Client: The target is acyl carrier protein from Pseudomonadota: MRNDNGDMPSKDQVIETVLDILVRITGLDEREQLSGATNPAKDLHVDTDDLSVFIAEVERHFHIDAPQVEWFGIDGTIESVSSLVLRHLSK

The starting nanobody is: QVQLQESGGGLVQAGGSLRLSCVASGRIPSDYASVWFRQAPGKERKFVAAIYRDQTGYAESVKGRFTISRDNAKNTVHLQMNSLKPEDTAVYYCHSATLFPLNEYWGKGTQVTVSS

Co-folded model of the target and the binder:
Amino acid sequence: MRNDNGDMPSKDQVIETVLDILVRITGLDEREQLSGATNPAKDLHVDTDDLSVFIAEVERHFHIDAPQVEWFGIDGTIESVSSLVLRHLSK
Amino acid sequence: QVQLQESGGGLVQAGGSLRLSCVASGRIPSDYASVWFRQAPGKERKFVAAIYRDQTGYAESVKGRFTISRDNAKNTVHLQMNSLKPEDTAVYYCHSATLFPLNEYWGKGTQVTVSS
Repeated sequence: MRNDNGDMPSKDQVIETVLDILVRITGLDEREQLSGATNPAKDLHVDTDDLSVFIAEVERHFHIDAPQVEWFGIDGTIESVSSLVLRHLSK
Repeated sequence: QVQLQESGGGLVQAGGSLRLSCVASGRIPSDYASVWFRQAPGKERKFVAAIYRDQTGYAESVKGRFTISRDNAKNTVHLQMNSLKPEDTAVYYCHSATLFPLNEYWGKGTQVTVSS
């Protein structure tokens, strides 16, 4: 997926979009306190079912299809999710 | 509660092979992946390979040389390491975890040293 200018999105743009998806999936009302450093599981206690929905919605939004095992290799921060997304957009 | 124990490390010449094993002391639920990480002296711990149910994945630096597998009957995960290079020298850690990870177990590590 490309941004409004037809260029690859920046990591910051991907982070903001991923955080918006997280808020939508979880119903959290603390959006402005979230950042690339946020770990949904460890910091926000998002359970496994919601994490699976979150991954699916991220992949749907960005039109990527990452092998599931790659998701087990990240550190769980939004920044690491965003890096995974960018890696698959640039292929 | 669950303990992971690595074995099979050692000293090997470049081009050689080693087979690492990771045995879990108790049942690990099916929503956990099994992952190998490695850490060379003074460097960050790095992803090597993962297995989750029937899916496998590898770091680019080891693709084609390493194979991860699981024996569910023995509660064991293996890492077959072929065509070893000096840069593969590291402590190899067995890791079992859910996504992000919400829950995780780590082994104590096993040393692999590849001499030139």

Consultant: All the structures and binding effects I describe are computed predictions, not laboratory measurements.

Client: Numbering each chain sequentially, what does F100V/L102E in the binder's CDR3 do?

Consultant: It ranks worse, so the starting design remains the parent sequence. Binder F100 nestles among target P40, L51, F54, I55, I74, G76 and V81, with a backbone hydrogen bond to N39. The smaller valine reaches only target T48 and L51, while binder residue 102 moves from target A41 to T48. The pose shifts, and binder E104 loses its salt bridge to target K42. Valine probably underfills a hydrophobic pocket, but the two mutations' effects cannot be separated.

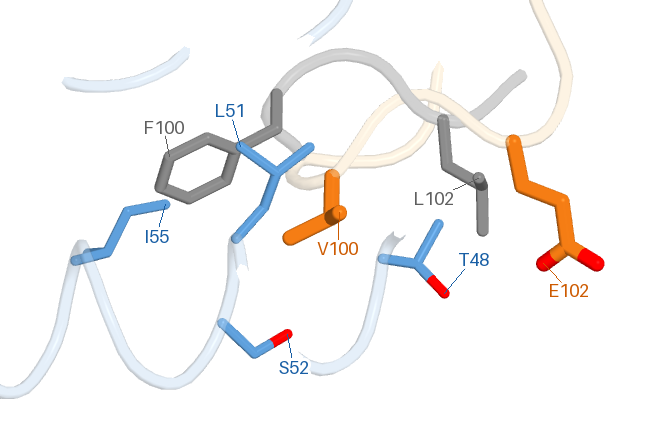
F100V/L102E near target T48, L51, S52 and I55, with the old binder overlaid on the new pose, old side chains gray, new ones orange and target residues blue. In every panel, a dashed line is a polar contact in that particular model; some don't hold up in repeat predictions, and the text doesn't count them.

Client: What about Y52W in CDR2?

Consultant: It is predicted to be harmless, but brings no gain and is not kept. Either ring lies against target Q68 and F72. Binder Q55 trades its hydrogen bond to target Q68 for contact with V69, and binder F100 leaves target P40, at no evident cost.

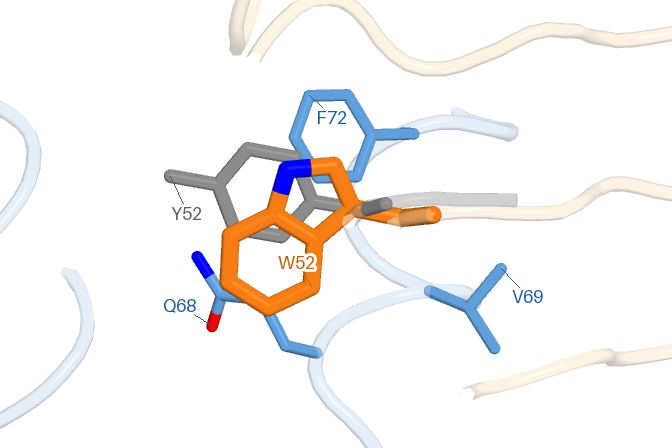
Y52W beside target Q68, V69 and F72.

Client: And T56R, in the same loop?

Consultant: This mutant ranks level with the parent sequence, which stays. Threonine and arginine both just graze target V69, so the added charge seems to find no partner. Binder Q55 again loses its hydrogen bond to target Q68.

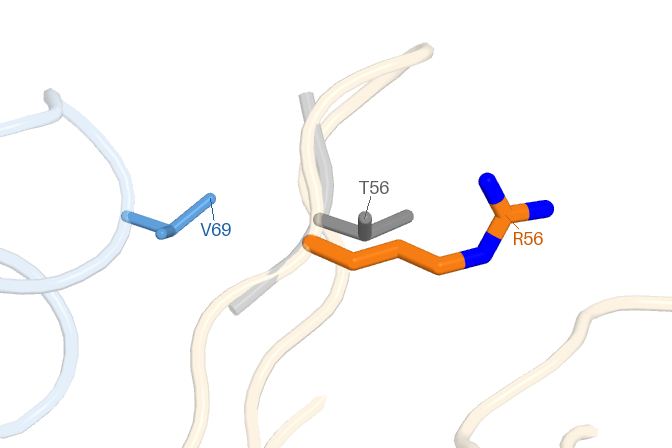
T56R near target V69.

Client: How does Y52F fare?

Consultant: It is computed to be neutral and is set aside. Phenylalanine keeps the contacts with target Q68 and F72, suggesting that the tyrosine hydroxyl adds little. The bond from binder Q55 to target Q68 disappears here too, so it looks dispensable.

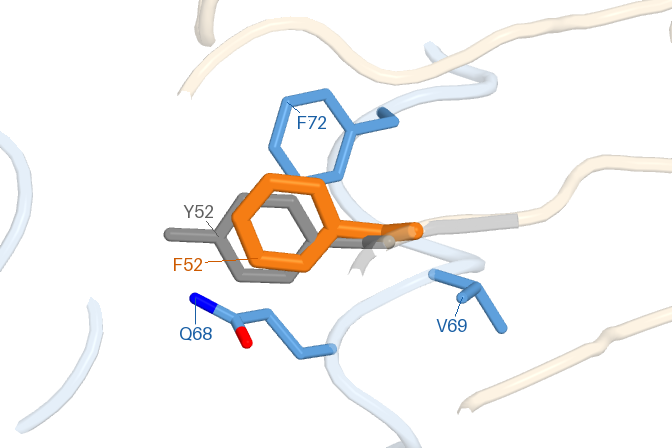
Y52F with target Q68, V69 and F72.

Client: What happens with L102I in CDR3?

Consultant: The ranking is about the same, so leucine stays. Isoleucine rests on target T48 and L51 in place of A41, apparently an even exchange of nonpolar contact.

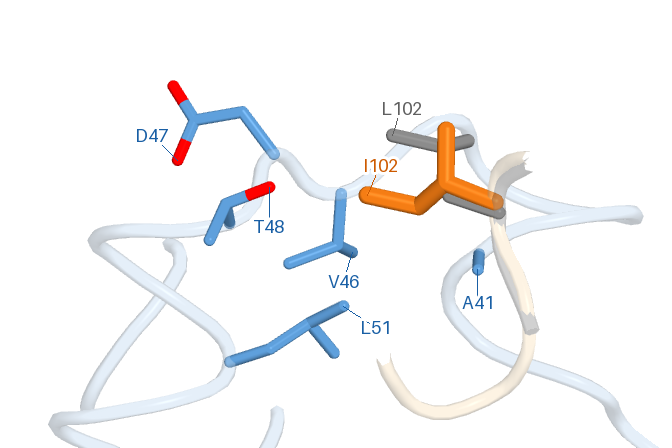
L102I among target A41, V46, D47, T48 and L51.

Client: What about G57P/L99G, spanning CDR2 and CDR3?

Consultant: That pair is predicted to be very harmful and is dropped. In the parent sequence, binder G57 skims target V69, while binder L99 presses against target I55, W71 and F72. The mutant cannot be placed reliably. Glycine removes a hydrophobic side chain and proline restricts the backbone, and either could be responsible.

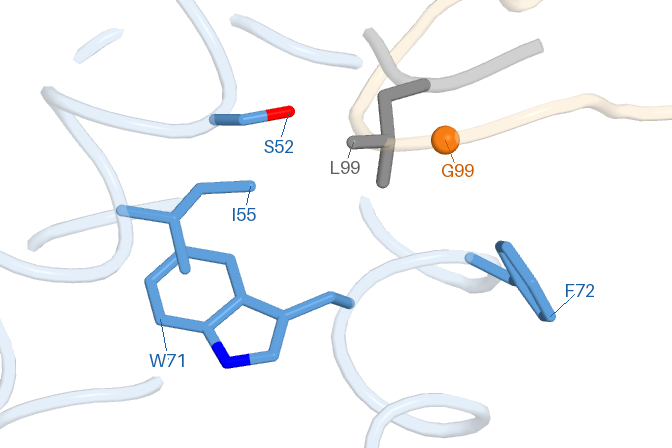
L99G with target S52, I55, W71 and F72.

Client: And A33G/G57A, in CDR1 and CDR2?

Consultant: It ranks better and becomes the parent sequence. Losing a methyl group, binder residue 33 largely withdraws from target F72, which now meets binder V35. Gaining one, binder residue 57 settles against target V69. Binder Y52 also reaches V69, and binder Q55 hydrogen bonds to that residue's backbone instead of to target Q68. The loops may fit this helix more closely, though neither mutation can be credited alone.

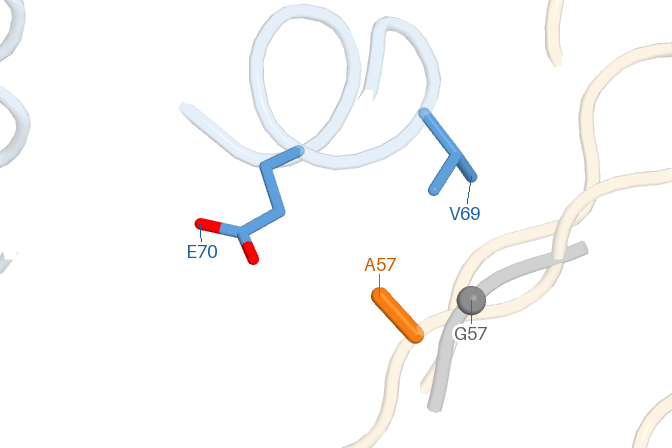
G57A beside target V69 and E70.

Client: What does A97T in CDR3 do?

Consultant: It is computed to be unfavorable, so alanine stays. Both residues only brush target F72, and the contacts do not explain the decline.

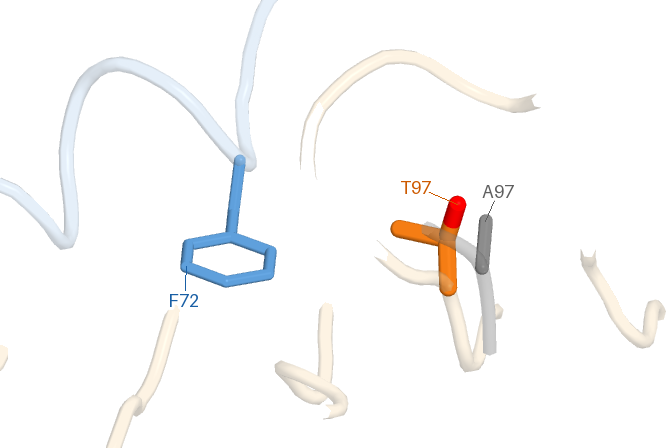
A97T near target F72.

Client: How about G33H in CDR1?

Consultant: It ranks far worse and is discarded. Glycine has only marginal contact with target F72, and histidine yields no trustworthy arrangement of the complex. Since alanine and glycine are both accommodated, I infer that there is too little room for a ring.

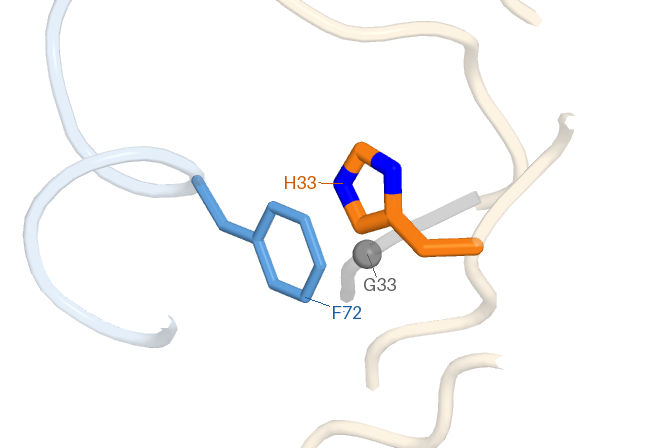
G33H next to target F72.

Client: What is the outcome for L102K in CDR3?

Consultant: It is predicted to be neutral, and the parent sequence is unchanged. Lysine keeps leucine's contact with target A41 and adds a hydrogen bond to the V46 backbone, while binder F100 picks up target I74. The cost of drawing a charge away from water may offset these additions.

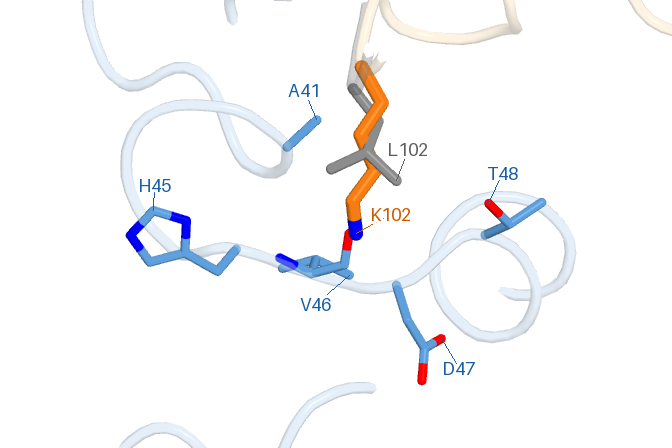
L102K with target A41, H45, V46, D47 and T48.

Client: And F100Y, in that loop?

Consultant: This mutant ranks worse and is not retained. Phenylalanine touches target P40, L51, F54, I55, W71, G76 and V81, whereas tyrosine meets only T48. A buried hydroxyl needs a hydrogen-bond partner, which this greasy pocket probably cannot offer.

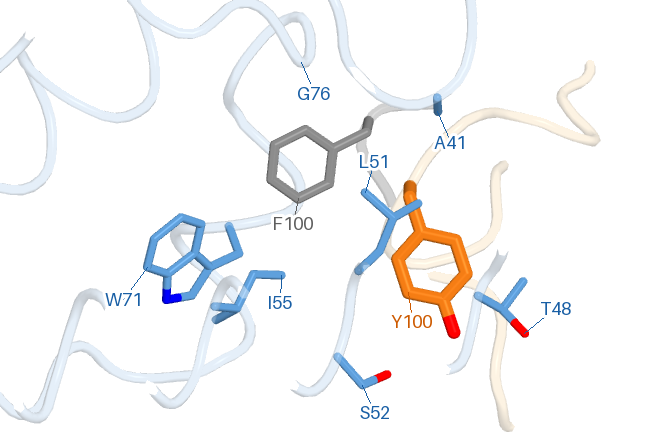
F100Y with target A41, T48, L51, S52, I55, W71 and G76.

Client: What about F100H?

Consultant: It is computed to be strongly unfavorable, so phenylalanine stays. No dependable pose emerges, leaving the new contacts unknown. Histidine is smaller and more polar, and likely a poor match for target L51, F54 and I55.

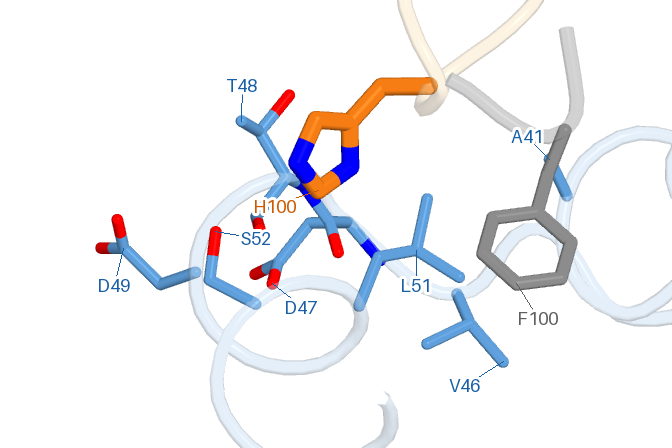
F100H overlaid on the earlier design's pose, near target A41, V46, D47, T48, D49, L51 and S52.

Client: How does P101D, also in CDR3, fare?

Consultant: It is predicted to be helpful and joins the parent sequence. Proline leans on target K42, while aspartate sits only at the edge of K42, I74 and D75. Direct contacts therefore do not explain the gain. A freer backbone, or a negative charge near the target's lysine, might contribute.

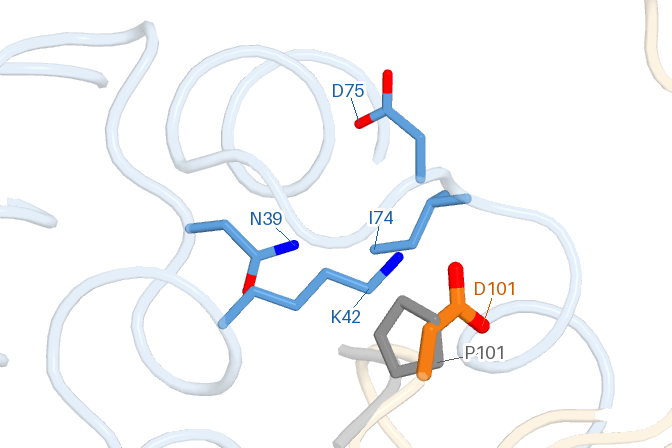
P101D near target N39, K42, I74 and D75.

Client: What does L102K do in this background?

Consultant: It ranks far better and is carried forward. Leucine contacts target A41 and D47. Lysine lies along A41 and hydrogen bonds to the backbones of both A41 and V46, its amine being well suited to carbonyl oxygens. The same mutation is neutral without P101D, so the neighboring aspartate may let the loop position lysine better.

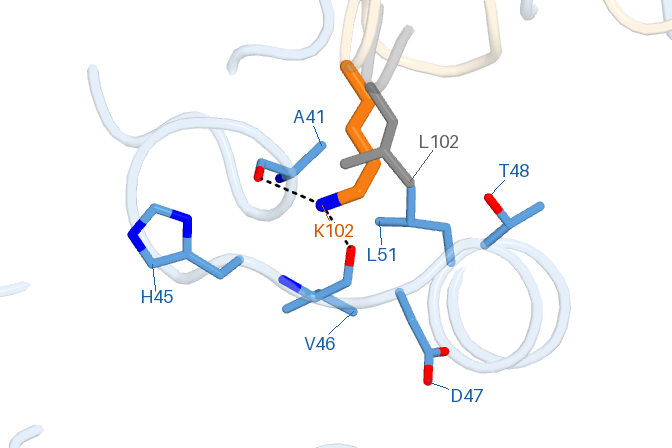
L102K among target A41, H45, V46, D47, T48 and L51.

Client: And Y52W in CDR2 of this parent sequence?

Consultant: It ranks about the same, and tyrosine stays. Both rings cover target Q68, V69 and F72, so the extra bulk finds no new partner. Binder A57 also loses its contact with target V69.

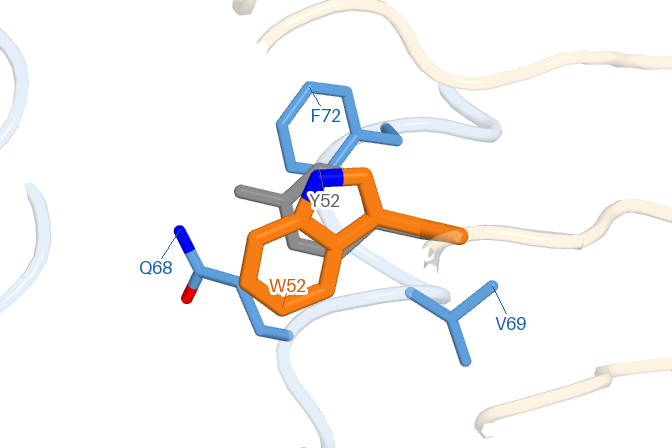
Y52W against target Q68, V69 and F72.

Client: How does F100Y in CDR3 behave now?

Consultant: It is predicted to be very harmful and is rejected. Tyrosine touches target T48, L51, S52 and I55, giving up much of the pocket and the backbone hydrogen bond to N39. Binder K102 also loses its bond to target V46, and binder E104 its salt bridge to target K42. A poorly seated ring seems to disturb the rest of the loop.

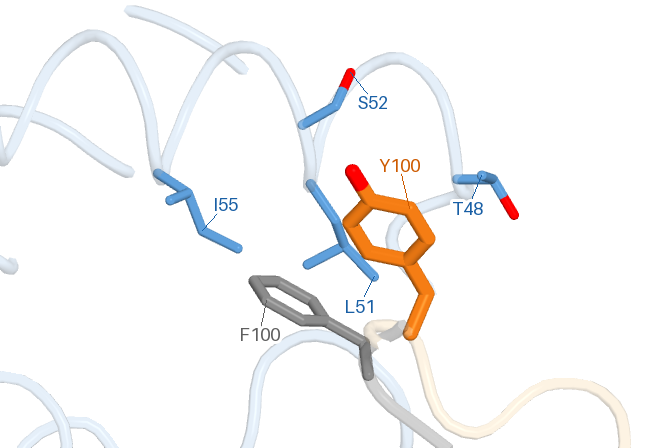
F100Y near target T48, L51, S52 and I55, with the old binder overlaid on the new pose.

Client: What about D101E/E104W in CDR3?

Consultant: It ranks far worse, so neither mutation is kept. Binder residue 101 exchanges contact with target D75 for a salt bridge to K42. Binder residue 104 gives up its own bridge to that lysine, which tryptophan scarcely reaches. The relocated bridge may be a poor substitute, although the loss cannot be assigned to either mutation.

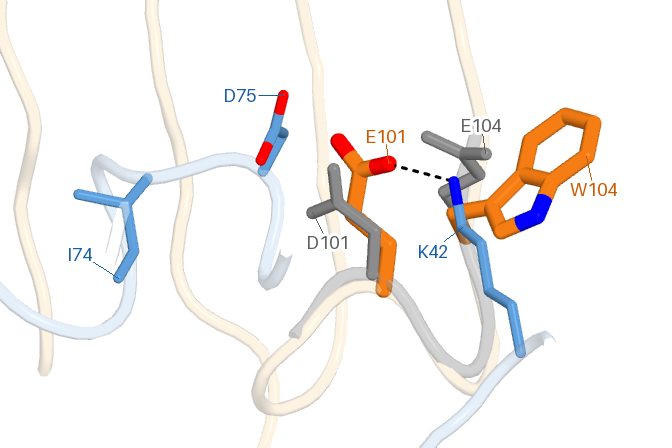
D101E/E104W with target K42, I74 and D75.

Client: And T98Y, in the same loop?

Consultant: It is computed to be highly unfavorable, and threonine stays. Threonine hardly meets target F72, whereas tyrosine contacts T48 and hydrogen bonds to S52. However, binder F100 loses target N39 and P40 while gaining I74, and binder K102 no longer rests against target A41. The bulky ring probably gains its contacts by displacing more valuable ones.

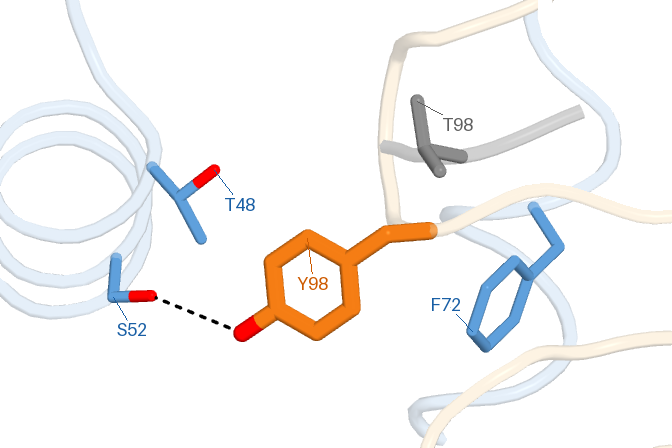
T98Y near target T48, S52 and F72.

Client: Which design ranks best overall?

Consultant: The one carrying A33G/G57A/P101D/L102K, which ranks far better than the start and has a confidently predicted interface. Its sequence is: QVQLQESGGGLVQAGGSLRLSCVASGRIPSDYGSVWFRQAPGKERKFVAAIYRDQTAYAESVKGRFTISRDNAKNTVHLQMNSLKPEDTAVYYCHSATLFDKNEYWGKGTQVTVSS

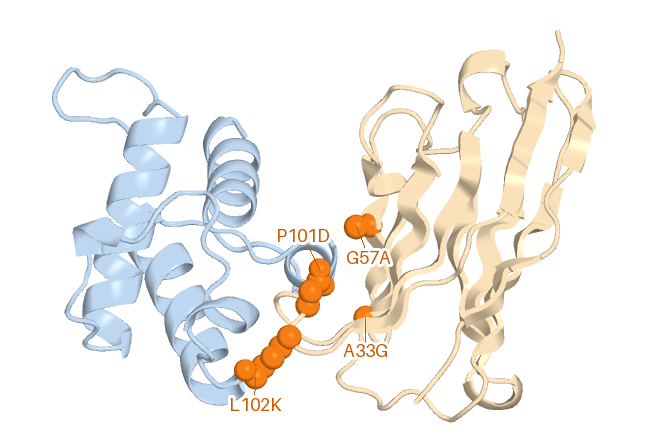
The final complex, with the target pale blue, the binder pale orange and side chains that differ from the start as orange spheres.

Client: What does this target want from a binder?

Consultant: The predictions favor a hydrophobic center in CDR3. Binder F100 fills the pocket lined by target P40, L51, F54, I55, W71, G76 and V81, and binder L99 covers target L51, I55, W71 and F72. Beside these, they favor charged side chains: binder D101 together with K102, which bonds to the target backbone at A41 and V46, and binder E104 paired with target K42.

Along the target helix from Q68 to G73, the favored binder has glycine at 33, alanine at 57, Q55 bonding to the target backbone and framework F47 against target G73. Binder position 52 accepts each aromatic ring tried.

The predictions argue against polar rings at binder position 100 and added bulk at 33, 97 or 98. Shrinking L99 or F100 and replacing E104 also look risky, though that evidence comes from paired mutations.